The target is a stress protein from Actinomycetes.

Target sequence: MIRNVVVGRVREGVPAEAIERGLQALRDLTVDGVDFRLVAGLDLGLREGGASFAITGDFVDEDAYRTYDLDAEHNRIRAEMFAPISEIILRVQFRLPD

Starting nanobody, numbered sequentially along the chain: EVQLQASGGGLVQAGGSLRLSCAASGSTFTILRMAWYRQSPGKERELVAKSVGGRTTYADSVKGRFTISNDAAKNTVDLQMNSLKPEDTAVYYCNAIARVYEGGDPIHRTVWGQGTQVTVSS

Co-folded model of the target and the binder:
């Protein structure tokens, strides 16, 4: 099991609605041949200096993750809905116990 | 668990029509994508038509002859097949990607229905 974690910070003045539109597009995304768990949300502001949003995804293996990562619609969402509003996006993938 | 039930196959003469139907059932789910695939003897399974968020995609060999439609209230997807040709003879499978909830977590899960035979005689 691979967990993908994405944490992003948007530019000043970006409304939460713009972030939420991108998150909802990912929640509705399908990738043929790939089953996955996806949970995403806005930062709660519980700590100063935090990010703006997070996305977690769970994939059965590395090939499932790579198929998701290379999906054309996934990458269109990233380029059109997240890149234009984001100052920084960080990604990490790590193994979960089976 | 989400299950798919396909129906509507059969034998038809070339130039005829058939309507395949697929119904999704189960506890708490949202259908994100519906599709029809087919497999002829000795060939790989191929996509025939899919519907994602109201957008439809068709294999080139069926464009203008086949129409996919869905009813979100009934969780059904149909494939209207017109102007059938002997080359359309295959086992047809419905397929979905559904968002299901396990312990409150949304899971994107692929589900396959049973195949239904379509035979087009010349």
């Amino acid at each position: 099991m691979i967990r993908n974690v994405v944490v992003g910070r948007v530019r000043e003045g970006v409304p939460a609605e713009a972030i939420e539109r991108g998150l909802q597009a990912l929640r509705d995304l399908t990738v043929d041949g790939v089953d996955f768990r996806l949970v995403a949300g806005l930062d709660l502001g519980l700590r100063e200096g935090g990010a703006s949003f997070a996305i977690t995804g769970d994939f059965v293996d590395e090939d499932a993750y790579r198929t998701y990562d290379l999906d054309a619609e996934h990458n269109r969402i990233r380029a059109e809905m997240f890149a234009p509003i984001s100052e920084i996006i960080l990604r990490v993938q790590f193994r979960l116990p089976d | 668990e989400v299950q798919l039930q396909a129906s509507g196959g059969g034998l038809v003469q070339a130039g005829g029509s058939l309507r395949l139907s697929c119904a999704a059932s189960g506890s708490t789910f949202t259908i994100l994508r519906m599709a029809w695939y087919r497999q002829s003897p000795g060939k790989e399974r191929e996509l025939v038509a899919k519907s994602v968020g109201g957008r439809t995609t068709y294999a080139d060999s069926v464009k203008g002859r086949f129409t996919i439609s869905n009813d979100a209230a009934k969780n059904t997807v149909d494939l209207q097949m017109n102007s059938l040709k002997p080359e359309d003879t295959a086992v047809y499978y419905c397929n979905a990607i559904a968002r299901v909830y396990e312990g409150g977590d949304p899971i994107h899960r692929t589900v396959w229905g049973q195949g239904t035979q379509v035979t087009v005689s010349s």

All structures and outcomes here are computed rather than measured, so every statement about binding is a prediction.

What happens when the nanobody's CDR3 takes the substitutions I97L/P106F/I107F?

Result: The mutant comes out far behind in the prediction. In the parent sequence, I97 rests against target T30, P106 against target V39 and I107 against target R37. The mutant cannot be placed reliably on the target. Two adjacent phenylalanines may crowd the strand carrying target R37 and V39, but no single substitution can be blamed.

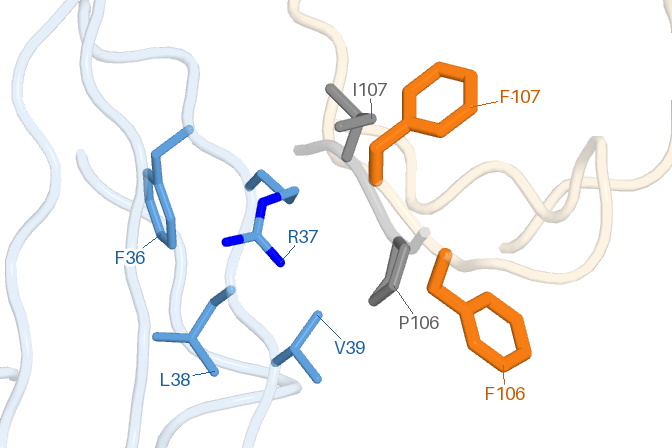
I107F and P106F, overlaid on the parent's pose near target F36, R37, L38 and V39, with old side chains in gray, new ones in orange and target residues in blue. Dashes in these pictures mark polar contacts in a single prediction; the text counts only contacts that most of the models share.

How does R33A/D105N, spanning CDR1 and CDR3, compare?

Result: It is a much poorer predicted binder, with no dependable binding pose. Binder R33 lies against target T30 and forms a salt bridge with target D32, which alanine cannot do. Binder D105 touches target R37, and asparagine removes the negative charge beside that arginine. Either loss could matter.

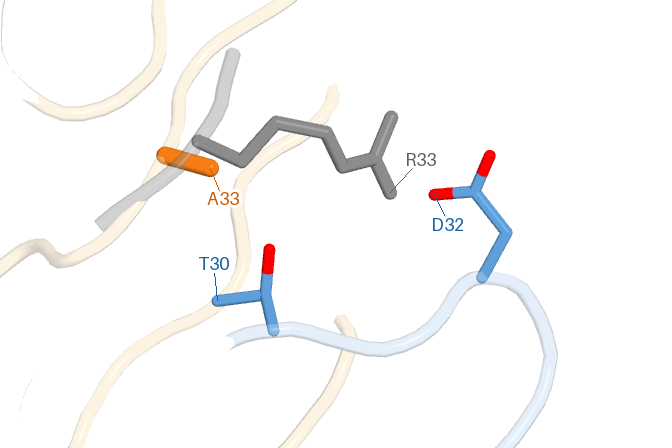
R33A beside target T30 and D32.

What does R99M in CDR3 do on its own?

Result: The prediction puts it far behind the parent sequence. Binder R99 donates a hydrogen bond to the backbone of target R27 and pairs with target D28, at the end of a helix. Uncharged methionine can replace neither interaction, and the model finds no convincing pose. At this stage the interface appears to depend on that arginine.

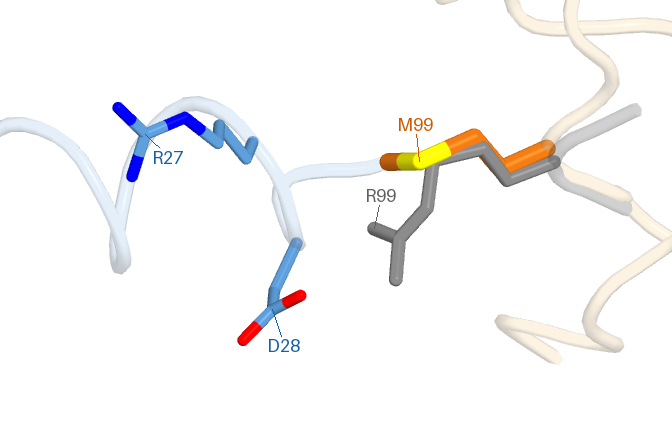
R99M, overlaid on the parent's pose near target R27 and D28.

How does L32F in CDR1 fare together with I97V/T110N in CDR3?

Result: This mutant falls far behind in the prediction, and its position on the target is uncertain. Binder L32 and I97 both lean on target T30, while T110 hydrogen-bonds to target D35 through backbone and side chain. Reshaping the contacts around T30 or losing the threonine hydroxyl could each be responsible.

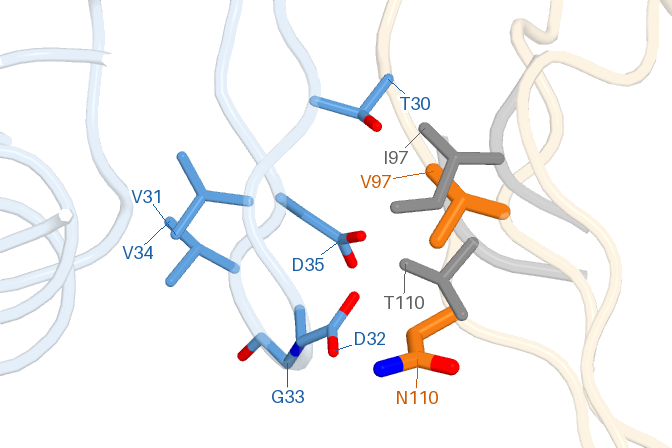
T110N and I97V along the target loop from T30 to D35.

What is the effect of V52N/H108I, in CDR2 and CDR3?

Result: A far poorer predicted binder emerges, without a trustworthy pose. Binder V52 only grazes target T30. Binder H108 does much more, hydrogen-bonding to the backbone of target R27 and L29, lying against target F36 and pairing with its backbone. Isoleucine has no side-chain donor, which makes H108I the likelier cause, though it is not tested alone.

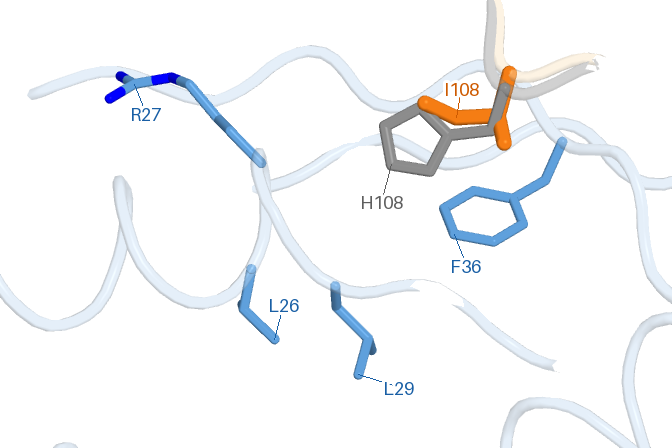
H108I, overlaid on the parent's pose among target L26, R27, L29 and F36.

And I107H by itself, in CDR3?

Result: It comes out ahead in the prediction. Binder residue 107 sits against target R37 both before and after, so the contacts do not explain the gain. A flat, polar ring may suit the arginine better than a branched hydrocarbon does. I107H joins the parent sequence.

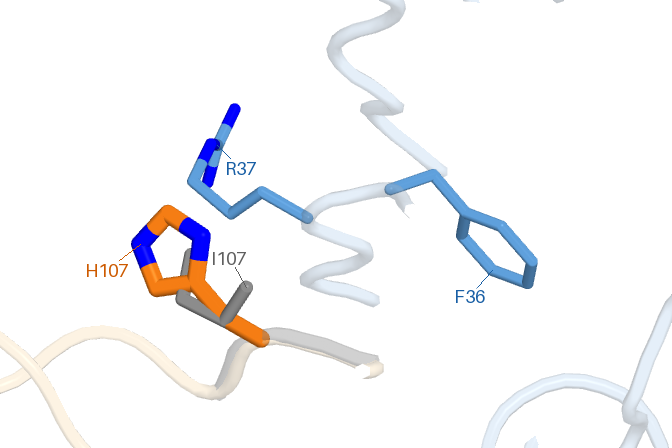
I107H next to target F36 and R37.

What follows from combining R99M/H107W in CDR3?

Result: The mutant is a better predicted binder. Where the histidine touched only target R37, W107 spreads across target M1, F36, R37 and D58. Binder R109 also gains contact and a salt bridge with target D35. M99 gives up the bonds to target R27 and D28 and makes no lasting contact. Since R99M alone did badly in the starting design, the broad tryptophan ring plausibly compensates for it here. Both substitutions are carried forward.

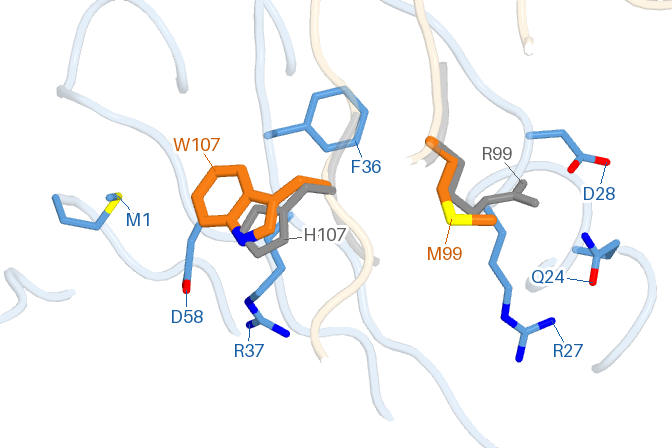
H107W and R99M with target M1, R27, D28, F36, R37 and D58.

Where does L32M/R33Q in CDR1, with H108R in CDR3, stand?

Result: The prediction places it ahead. Binder M32 keeps the contact with target T30 and extends to target D28. Q33 trades the salt bridge with target D32 for hydrogen bonds to both T30 and D32. Binder R108 retains the histidine's contacts and also reaches the backbone of target L26. Carbonyls exposed at the end of a helix generally welcome a positive donor, but the credit cannot be divided among the substitutions. All three enter the parent sequence.

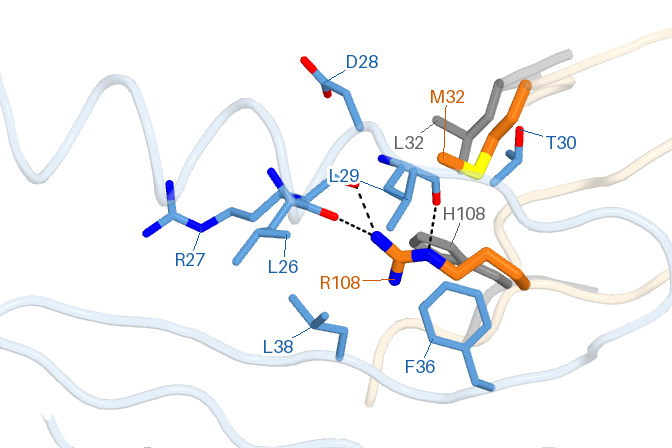
H108R and L32M near target L26, R27, D28, L29, T30 and F36.

What does V52K in CDR2 change?

Result: This mutant is a better predicted binder than its parent. The valine hardly reached target T30. Lysine lies along that residue, hydrogen-bonds to it and makes another hydrogen bond to the backbone of target D28. Its length and terminal amine seem to turn a marginal position into a useful one, and K52 is kept.

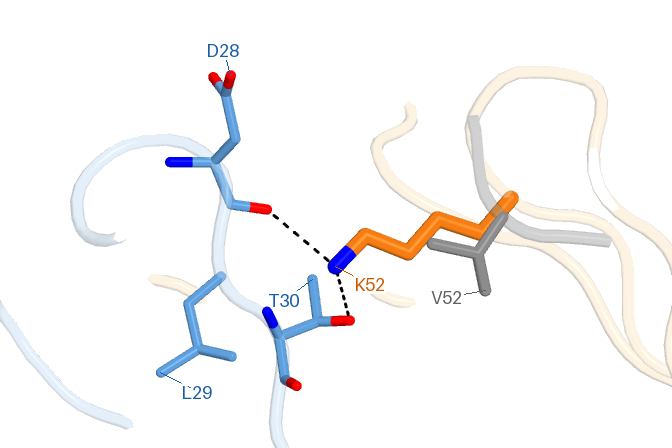
V52K beside target D28, L29 and T30.

How does the design respond to P106V in CDR3?

Result: It drops far behind in the prediction. In the current parent, binder P106 sits against target V39 and makes a backbone hydrogen bond with target L38. Valine only skims target F36, R37 and L38. Farther away, binder Q33 loses its hydrogen bond to target T30, and K52 loses its bond to target D28 and its snug fit on T30. New bonds from binder K52 to the T30 backbone and from D105 to target R37 do not compensate. Proline's rigid ring may hold the loop in register.

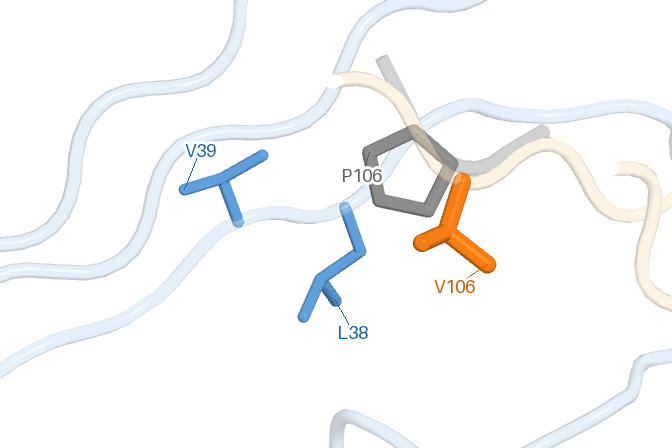
P106V near target L38 and V39.

What about exchanging one positive side chain for another in CDR3, with R108K?

Result: Lysine comes out ahead in the prediction. Binder K108 preserves the hydrogen bonds to the backbone of target L26, R27 and L29, along with the contacts to target F36, and now also nestles against L29. The slimmer side chain may fit this site more closely. The gain comes even though binder P106 loses its backbone bond to target L38. R108K becomes part of the parent sequence.

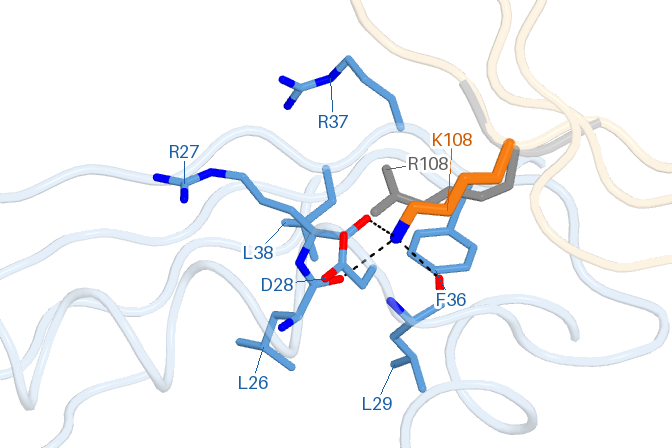
R108K among target L26, R27, L29 and F36.

How does A98D in CDR3 turn out?

Result: It is a poorer predicted binder. Neither alanine nor aspartate at binder position 98 has any sustained contact with the target, so the contacts offer no explanation. The added charge might disturb the nanobody's own loop.

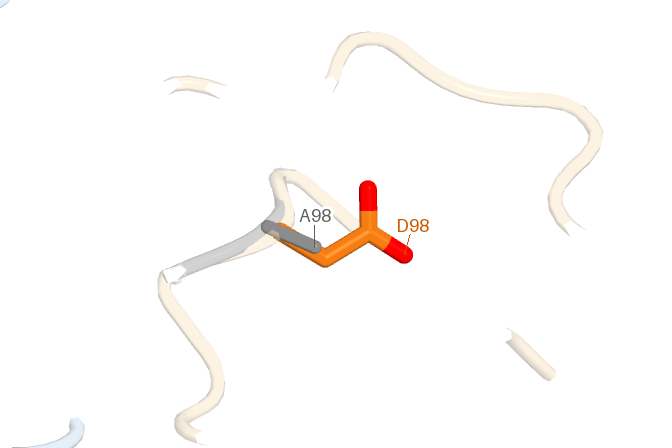
A98D, with no target residue close enough to be drawn.

What does the small side chain of P106A do in CDR3?

Result: The mutant lands far behind in the prediction. Alanine loses the proline's contact with target V39 and only brushes target R37 and L38, while binder K108 no longer rests against target L29. Binder D105 gains a salt bridge with target R37, again without rescuing the design. Since valine and alanine both do badly, the proline ring itself seems to matter, with effects beyond its own contact.

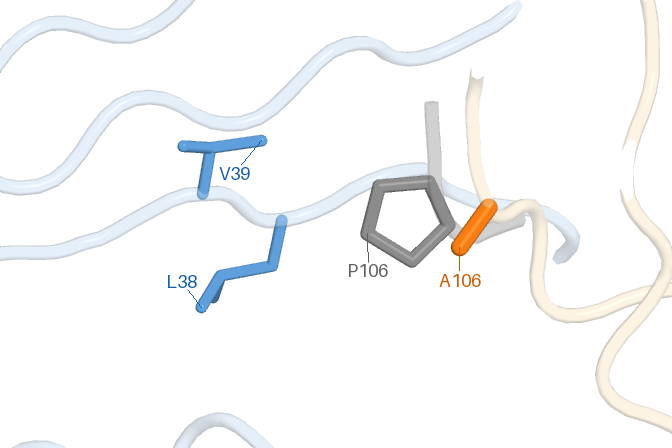
P106A near target L38 and V39.

How does Q33N/K52F/K108E, with a substitution in each CDR, compare?

Result: It is a far poorer predicted binder, and no credible pose is found. Asparagine shortens the binder side chain that bonds to target T30 and D32. Phenylalanine cannot make K52's hydrogen bonds to target D28 and T30. Glutamate puts a negative charge where K108 meets the backbone carbonyls of target L26, R27 and L29. All are plausible liabilities, but their effects cannot be separated.

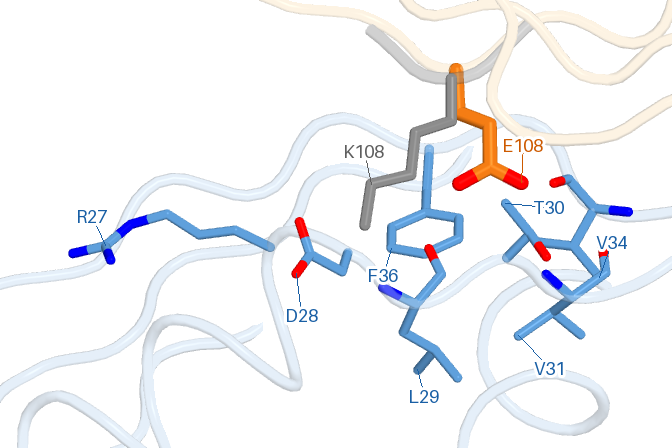
K108E, overlaid on the parent's pose near target R27, D28, L29 and F36.

What comes of K52R/D105W, in CDR2 and CDR3?

Result: The prediction leaves it far behind. Binder R52 keeps the hydrogen bonds to target D28 and T30 but loses lysine's close fit against T30. Binder W105 still touches target R37 and adds target V39. These modest contact changes do not account well for so large a drop. Removing the negative charge beside R37 may contribute, though that substitution is not isolated.

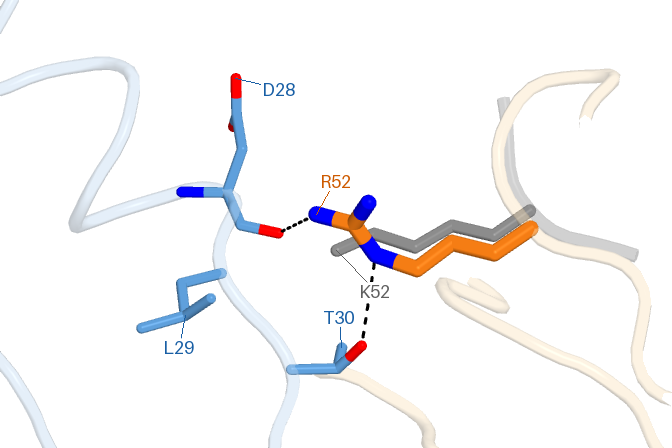
K52R beside target D28, L29 and T30.

How does K52I in CDR2 do alongside I97L/W107I in CDR3?

Result: This mutant comes out far behind in the prediction and has no well-defined pose. Isoleucine at binder position 52 cannot hydrogen-bond through its side chain to target D28 or T30, and I97L reshapes another contact with T30. W107I removes the ring that covers target M1, F36, R37 and D58. Undoing the lysine and tryptophan together is a likely reason.

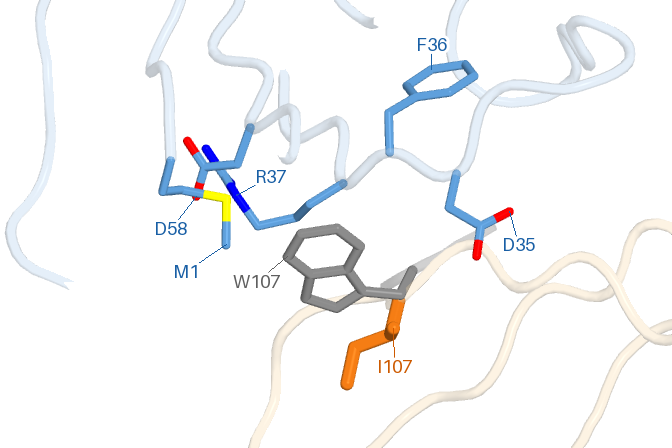
W107I, overlaid on the parent's pose near target M1, F36, R37 and D58.

What happens with P106N/R109K/T110P in CDR3?

Result: The mutant is a much poorer predicted binder that the model cannot position with confidence. It loses the proline against target V39 and alters binder R109, which forms a salt bridge with target D35. Proline at binder position 110 also lacks the backbone NH and hydroxyl that threonine offers D35. The other substitutions at 106 suggest that losing that proline could be enough.

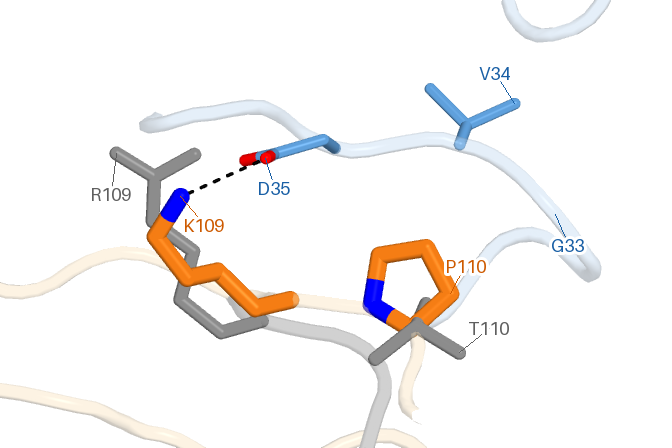
T110P and R109K near target G33, V34 and D35.

The best design overall is the parent sequence reached with R108K. It differs from the start by L32M/R33Q/V52K/R99M/I107W/H108K, comes out far ahead of it in the prediction, and has a confidently modelled interface.

Final sequence: EVQLQASGGGLVQAGGSLRLSCAASGSTFTIMQMAWYRQSPGKERELVAKSKGGRTTYADSVKGRFTISNDAAKNTVDLQMNSLKPEDTAVYYCNAIAMVYEGGDPWKRTVWGQGTQVTVSS

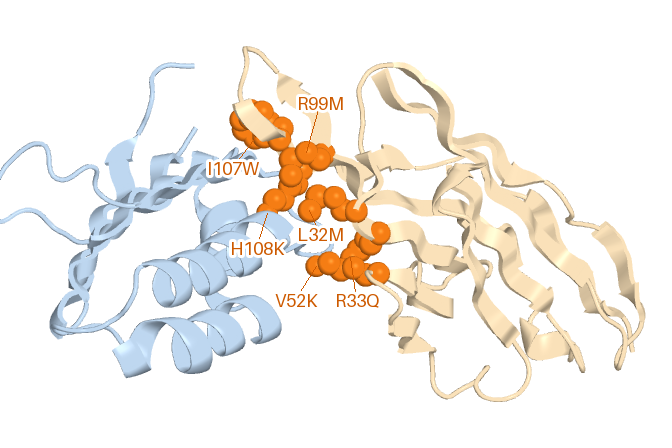
The whole final complex, with the target in pale blue, the binder in pale orange and the side chains that differ from the start as orange spheres.

For this target, the predictions favor a CDR3 that runs along the strand from target F36 to V39. They favor proline at binder position 106, against V39, and a broad aromatic ring at 107, where tryptophan covers target M1, F36, R37 and D58. Position 108 is best served by a positive donor for the backbone of target L26, R27 and L29, with lysine preferred to arginine. Binder R109 and T110 engage target D35, and D105 sits beside target R37.

Around target D28, T30 and D32, the predictions favor lysine at binder position 52. The best design supports it with nonpolar M32 and I97, hydrogen-bonding Q33, and a salt bridge from K50 to target D32, although none of these is tested alone.

The predictions argue against replacing binder P106, placing aspartate at 98, or removing R99 without compensating contacts elsewhere. With less certainty, because the substitutions come in combinations, they also disfavor a nonpolar or acidic residue at 108, losing the acid at 105, and replacing T110.